Researcher: The target is an ACT domain-containing protein, with this sequence: MIIKQLSIFLENKSGRLTEVTAVLGKNNINITALSVADTSEYGILRLIVSSPEKAVELLKEAGFSVSLTNVICIVVPHKPGALYKALEIFSKENISIEYMYAFEMNGKASVIMKVTDIDSSISILKKHKLELLKANDVYTI

The starting binder is a nanobody: QLQLVESGGGLVQAGGSMRLSCAASRNISSYTVGWHRQAPGKQRELVAKITSKRAIYADSVKGRFTISRDNTKNTVYLQMNSLKVEDTAVYYCAALDLERFERYWGQGTQVTVSS

Backbone model:
Amino acid sequence: MIIKQLSIFLENKSGRLTEVTAVLGKNNINITALSVADTSEYGILRLIVSSPEKAVELLKEAGFSVSLTNVICIVVPHKPGALYKALEIFSKENISIEYMYAFEMNGKASVIMKVTDIDSSISILKKHKLELLKANDVYTI
Amino acid sequence: QLQLVESGGGLVQAGGSMRLSCAASRNISSYTVGWHRQAPGKQRELVAKITSKRAIYADSVKGRFTISRDNTKNTVYLQMNSLKVEDTAVYYCAALDLERFERYWGQGTQVTVSS
């Protein structure tokens, strides 16, 4: 249930995103999901990839500041209000979401989430019968 | 939270050498650390950074400056050789926490290169 996300520090420099995708592509690492968060000084590129440990080492060797971040992925129906109903559970159980981003997989919305206490959150969300993807299911898309 | 303290700055003649130190208040072995500088009237610029795997340098200092770290002392160094007048600036230590993506700055140390 714990998924390894790449978190990549992007300096305010043209072409840095292209360089990341070039390193991954040269090494046959697929990108399943991507999000960019910008601050006034730098960006954070968040990636779900097919081989996260290999990718982090390749990017470190290429000179990027990168780490692996533990995240979860919930699956919600592609229906109005489905995400709201899922998020109500997070609110009721006081699960803090630091950030999230979504992608479509097999006609359903898959939502990557960084939560503060991941082991506790997984336990709670399973009790509420929320669908959580296993890491291999996310990496092989 | 994390505190960084620079030392080793001062006055040096062109062609000379100087070593800057940055002492961290806690273990920074997992951080990306680096040196930036700000000359009068210019924007702050990256000079050098070091990750767990690599050191990266601005073109203007390649071959003259060397960044290193001693994780047992929680200290980062910048060895500056063949100094030029244009290297005159306030030098700042920076550290990036790769878990929270939070960046910390030192207060700076003045480096003055005289001709």

How does it sit on the target?

Modeller: All structures and binding effects here are computed, not measured. Numbering runs sequentially along each chain, without an antibody scheme.

In the binder's first binding loop, CDR1, Thr32 hydrogen-bonds to and rests against target Ser65, on a strand. In CDR2, Lys49 and Lys53 form salt bridges with target Glu11 and Glu57 respectively, although Lys49 also lies near the target's like-charged Arg16. Binder Arg54 hydrogen-bonds to the backbone of target Glu61, and Ile56 covers target Gly63. From CDR3, Leu98 lies along the target's Ser65 and Ser67, while Leu96, Phe101 and Arg103 gather around target Phe9.

Researcher: What does changing the binder's threonine 51 to tyrosine do in CDR2?

Modeller: It is predicted to weaken binding. Thr51 only grazes target Phe64 and Ser65, and the variant cannot be placed reliably on the target. The larger ring may be hard to accommodate in this design, but no contacts confirm that. The starting design remains the baseline.

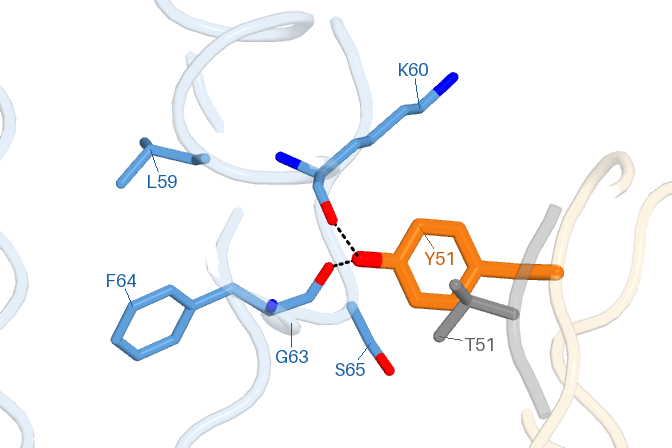
Threonine 51 to tyrosine, with the old side chain gray, the new one orange and target residues, including Lys60, Phe64 and Ser65, blue. The close-ups each come from a single predicted structure, whose polar contacts are dashed; the description keeps to bonds found in a majority of the models.

Researcher: And threonine 32 to valine, in CDR1?

Modeller: That is a predicted loss, so threonine stays. No dependable binding arrangement emerges. Valine has nearly threonine's shape but lacks its hydroxyl, which suggests that the hydrogen bond to target Ser65 matters.

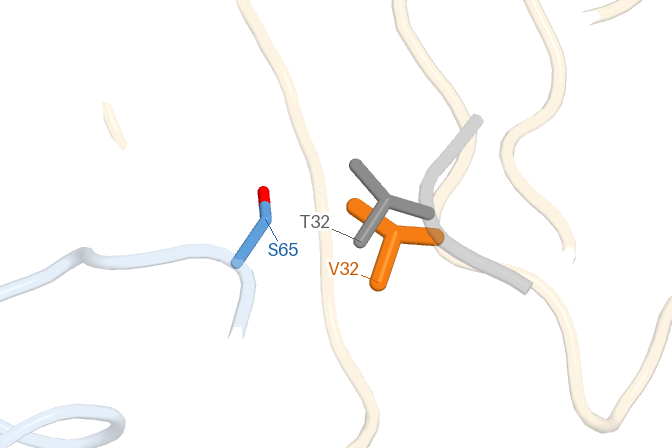
Threonine 32 to valine, beside target Ser65.

Researcher: What about threonine 32 to glutamate?

Modeller: This replacement is predicted to strengthen binding, and it enters the baseline. Glu32 keeps both the hydrogen bond and the packing with target Ser65. Binder Lys49 gains hydrogen bonds to target Ser65 and the Gly63 backbone, and no longer sits close to target Arg16. The new negative charge may help position that lysine.

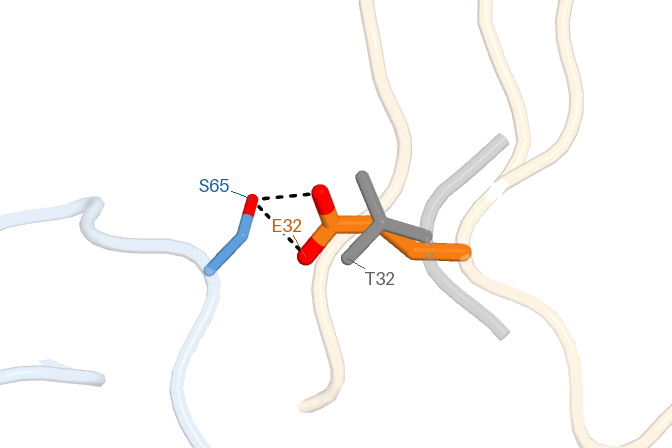
Threonine 32 to glutamate, beside target Ser65.

Researcher: How does arginine 103 to lysine fare in CDR3?

Modeller: Predicted binding is about the same. Lysine preserves the contact with target Phe9 and also lies against target Glu11, forming a salt bridge. Pairing charges means giving up some contact with water, which may cancel the benefit. The baseline keeps arginine.

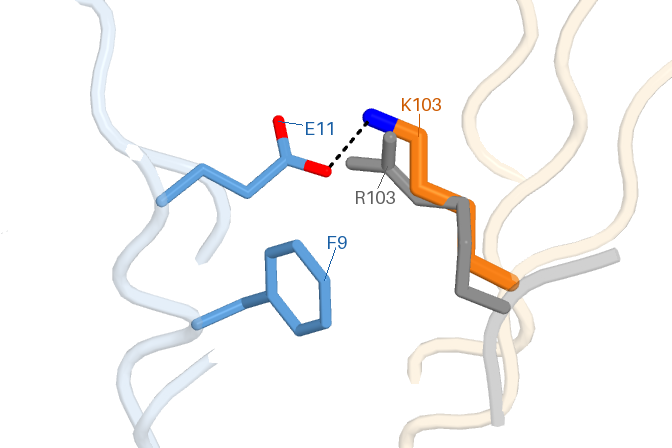
Arginine 103 to lysine, with target Phe9 and Glu11.

Researcher: In the same loop, what about phenylalanine 101 to leucine?

Modeller: It makes little predicted difference. Phe101 rests against target Ser7, Ile8, Phe9 and Ile44, with a backbone hydrogen bond to Tyr42. Leucine retains only the Ser7 and Ile44 contacts. Elsewhere, binder Lys49 is near target Arg16 again, and binder Lys53 meets target Glu61. A smaller hydrophobic side chain seems adequate, but phenylalanine stays.

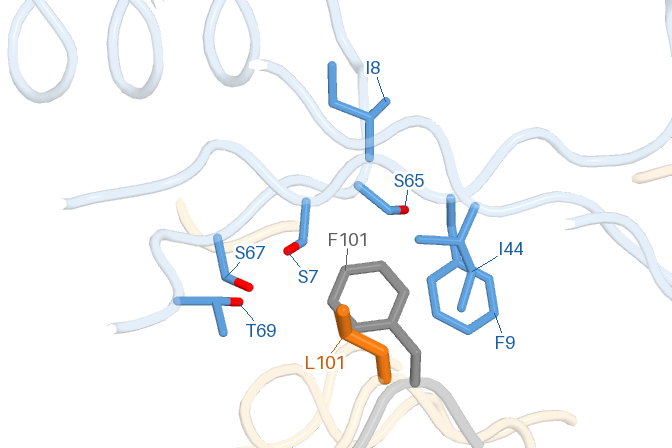
Phenylalanine 101 to leucine, among target residues including Ser7, Ile8, Phe9 and Ile44.

Researcher: What happens with leucine 98 to asparagine?

Modeller: The predicted loss is large, so leucine is retained. This CDR3 residue presses against target Ser65 and makes a backbone hydrogen bond to Ser67, whereas the variant has no trustworthy placement. Asparagine is similar in size but polar, so leucine's nonpolar bulk may be what holds the loop against the strand.

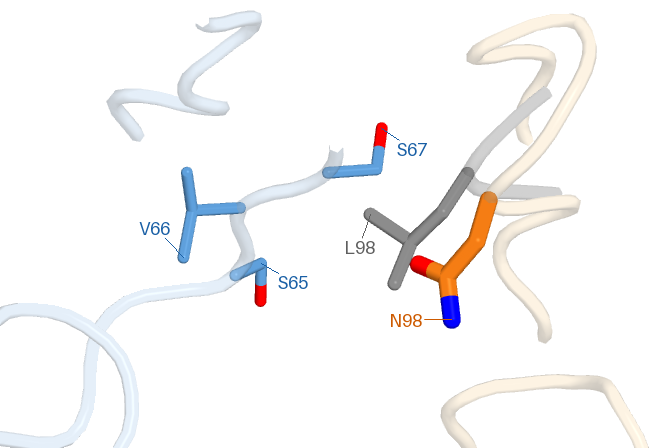
Leucine 98 to asparagine, along target Ser65, Val66 and Ser67.

Researcher: Back in CDR1, what does glutamate 32 to glutamine do?

Modeller: Binding is predicted to weaken. Glutamine still hydrogen-bonds to target Ser65 but no longer fits against it, and a new hydrogen bond from binder Trp105 to target Glu41 does not compensate. Since glutamine is close to glutamate in shape, the charge probably contributes. Glu32 stays.

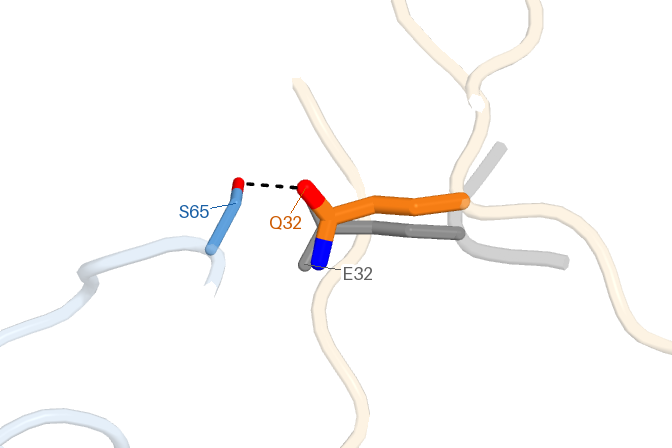
Glutamate 32 to glutamine, next to target Ser65.

Researcher: And glutamate 32 to serine?

Modeller: This too is a predicted loss, leaving the baseline as it is. The short serine keeps the hydrogen bond to target Ser65 without the packing. Binder Lys53 gains contact with target Glu61, but Lys49 loses its bond to the target's Gly63 backbone and sits near Arg16 again. That fits the idea that glutamate helps orient the lysine.

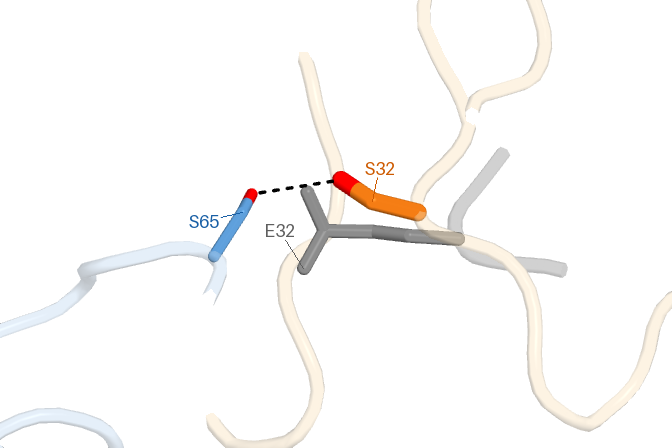
Glutamate 32 to serine, next to target Ser65.

Researcher: What comes of arginine 54 to tyrosine, in CDR2?

Modeller: It brings a predicted gain and is carried forward. In the baseline, Arg54 only brushes target Glu61. Tyrosine lies against Lys60 and Glu61 on the target's helix and hydrogen-bonds to Glu57. Its ring plausibly suits the carbon stretches of those charged side chains. The gain comes even though binder Phe101 loses contact with target Ile8, and binder Arg103 with target Phe9.

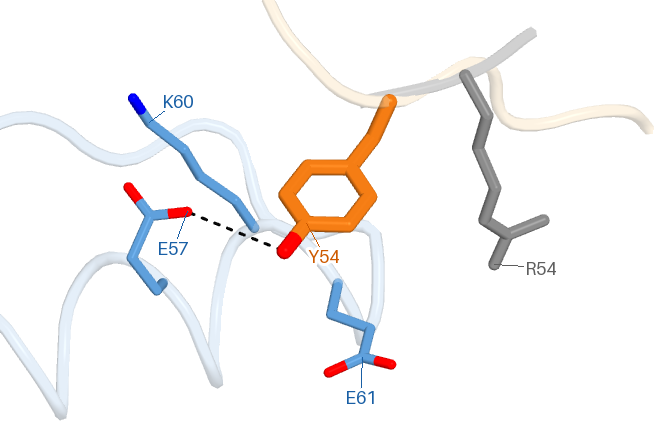
Arginine 54 to tyrosine, with target Glu57, Lys60 and Glu61.

Researcher: How about glutamate 102 to histidine, in CDR3?

Modeller: The prediction is essentially unchanged. Neither side chain makes lasting contact with the target, which probably explains why. The variant also drops the hydrogen bond between binder Tyr54 and target Glu57, at no evident cost. Glutamate is kept.

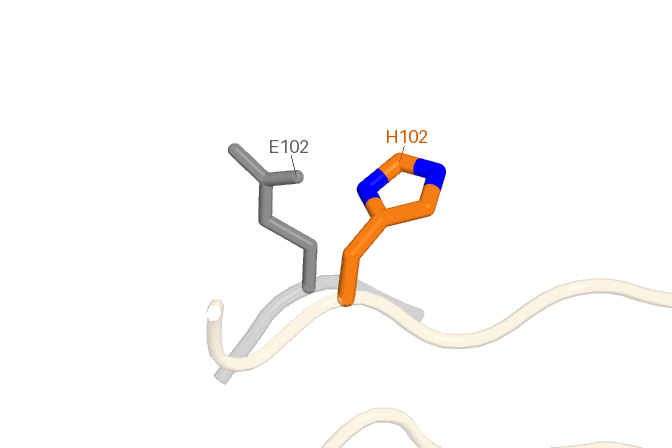
Glutamate 102 to histidine, with no target residue near enough to be drawn.

Researcher: What does glutamate 32 to tyrosine give?

Modeller: It is predicted to weaken binding sharply. Where glutamate bonds to and fits against target Ser65, tyrosine leaves the binder without a credible position. A bulky, rigid ring may crowd the strand, besides removing the charge. The baseline holds on to Glu32.

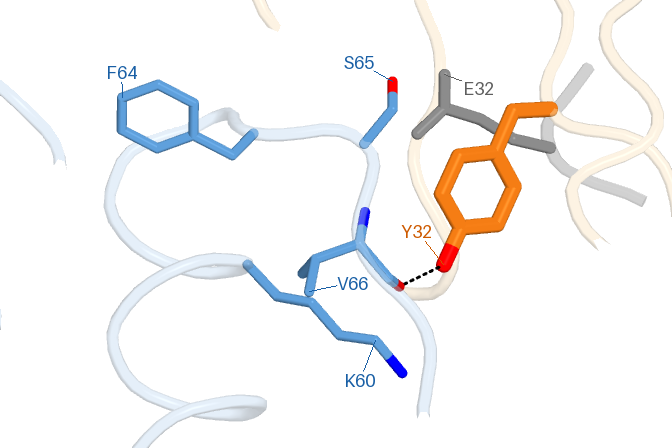
Glutamate 32 to tyrosine, with target Lys60, Phe64, Ser65 and Val66.

Researcher: And serine 52 to aspartate, in CDR2?

Modeller: Here binding is predicted to strengthen. Ser52 has no consistent partner on the target, while aspartate forms a salt bridge with target Lys60. Giving that helix lysine an opposite charge is the likely reason, and Asp52 joins the baseline.

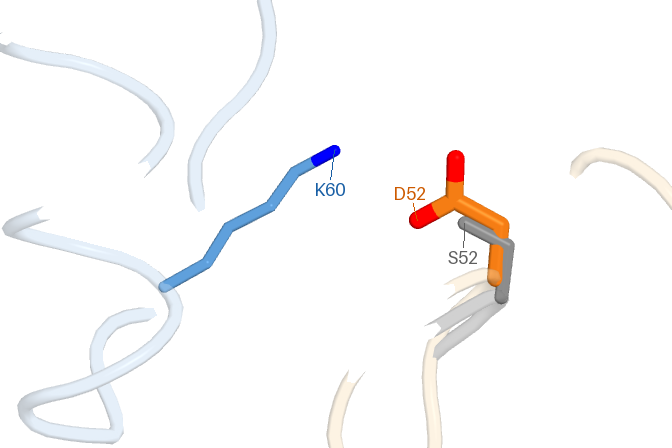
Serine 52 to aspartate, beside target Lys60.

Researcher: What about arginine 100 to tyrosine, in CDR3?

Modeller: Neither a gain nor a loss is predicted. Arginine makes no persistent contact, and tyrosine merely skims target Glu98, so the position looks peripheral. Binder Thr51 picks up contact with target Lys60, while binder Lys53 loses its salt bridge to target Glu57. Arg100 remains.

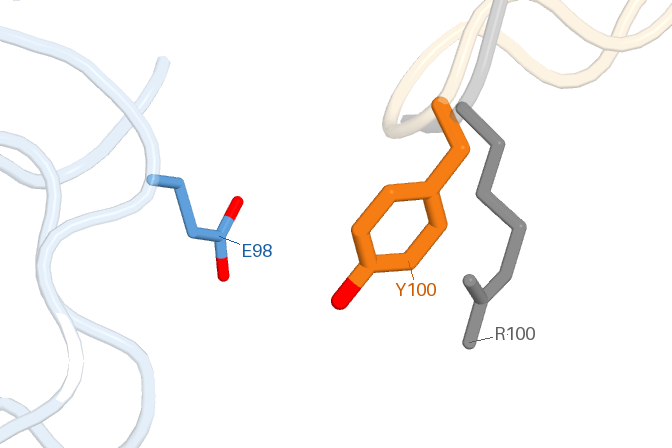
Arginine 100 to tyrosine, near target Glu98.

Researcher: What happens on reverting tyrosine 54 to arginine?

Modeller: The reversal is a predicted loss. Arginine touches target Lys60 but gives up the packing on Glu61 and the hydrogen bond to Glu57. This supports tyrosine being the better fit for the helix, with or without binder Asp52, and Tyr54 stays.

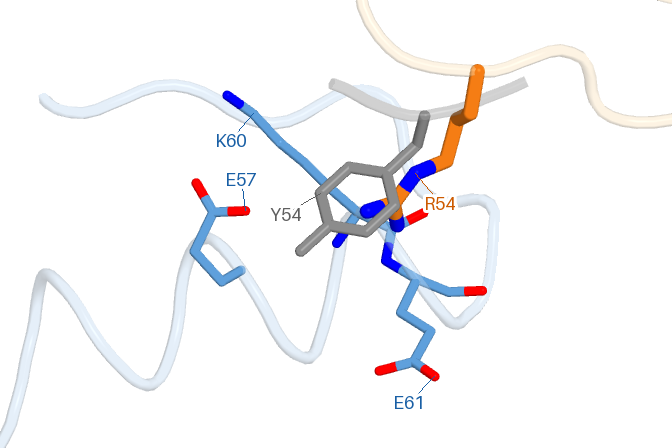
Tyrosine 54 to arginine, with target Glu57, Lys60 and Glu61.

Researcher: How does isoleucine 56 to tyrosine do, also in CDR2?

Modeller: Predicted binding holds level. Isoleucine covers Gly63 in a target loop, and tyrosine extends that contact to Ala62. Again binder Thr51 meets target Lys60, and the salt bridge from binder Lys53 to target Glu57 disappears. There seems to be room for a ring but no net reward, so Ile56 is retained.

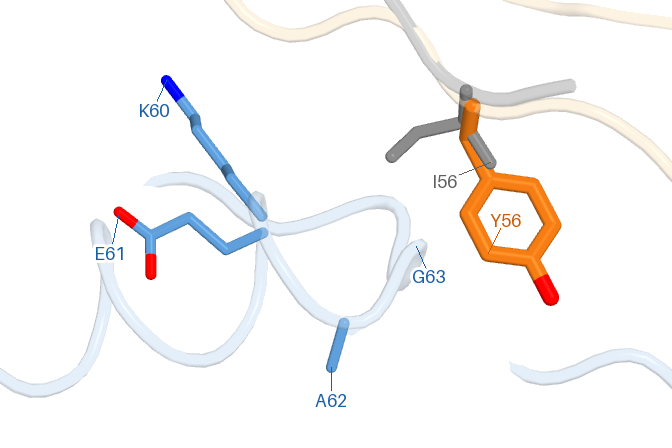
Isoleucine 56 to tyrosine, with target Lys60, Glu61, Ala62 and Gly63.

Researcher: What does threonine 51 to tyrosine do on the current baseline?

Modeller: It is now predicted to strengthen binding, and it is adopted. Thr51 has no stable target contact here, whereas tyrosine lies against target Lys60 and hydrogen-bonds to the Val66 backbone. These contacts apparently outweigh losing binder Glu32's packing on target Ser65 and binder Lys53's salt bridge to target Glu57.

The same replacement is a predicted loss in the starting design. The binder's Glu32, Asp52 and Tyr54 may seat the loop so that the ring fits, but no variant isolates which of them makes the difference.

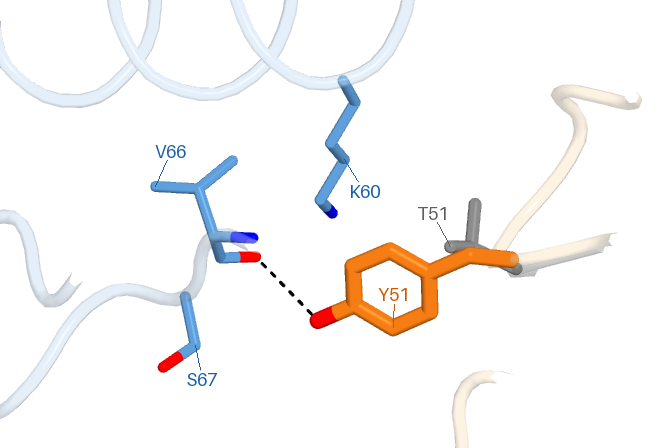
Threonine 51 to tyrosine, with target Lys60, Val66 and Ser67.

Researcher: Which design comes out best overall?

Modeller: The predictions favor this sequence: QLQLVESGGGLVQAGGSMRLSCAASRNISSYEVGWHRQAPGKQRELVAKIYDKYAIYADSVKGRFTISRDNTKNTVYLQMNSLKVEDTAVYYCAALDLERFERYWGQGTQVTVSS

It combines threonine 32 to glutamate, threonine 51 to tyrosine, serine 52 to aspartate and arginine 54 to tyrosine. The predicted gain over the start is large, and the interface is modelled with confidence.

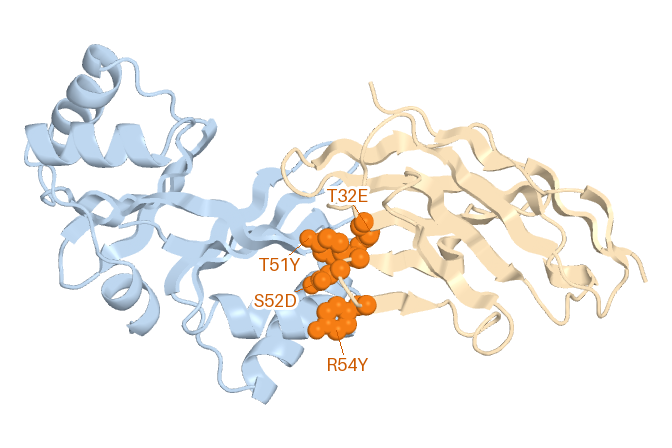
The whole final complex, with the target pale blue, the binder pale orange and the side chains that differ from the start as orange spheres.

Researcher: So what does this target want from a binder?

Modeller: Along the target's Ser65 strand, the predictions favor hydrogen bonding supported by a close fit. That means glutamate at binder position 32, Lys49 bonding to target Ser65 and the Gly63 backbone, and nonpolar leucine at binder position 98.

At the target's helix, they favor surrounding Lys60 with an acidic side chain at binder position 52 and tyrosines at 54 and 51, even though Asp52 ends up near the like-charged target Glu57. Tyr51 helps only in the design carrying the other replacements.

Around target Phe9, binder Leu96 and Phe101 supply hydrophobic contact, with leucine also tolerated at 101, while Arg103 ends up paired with target Glu11. The replacements at binder positions 56, 100, 102 and 103 make little predicted difference, so an added contact is not always a gain. The predictions argue against asparagine at 98, a return to arginine at 54, and valine, serine, glutamine or especially tyrosine at 32.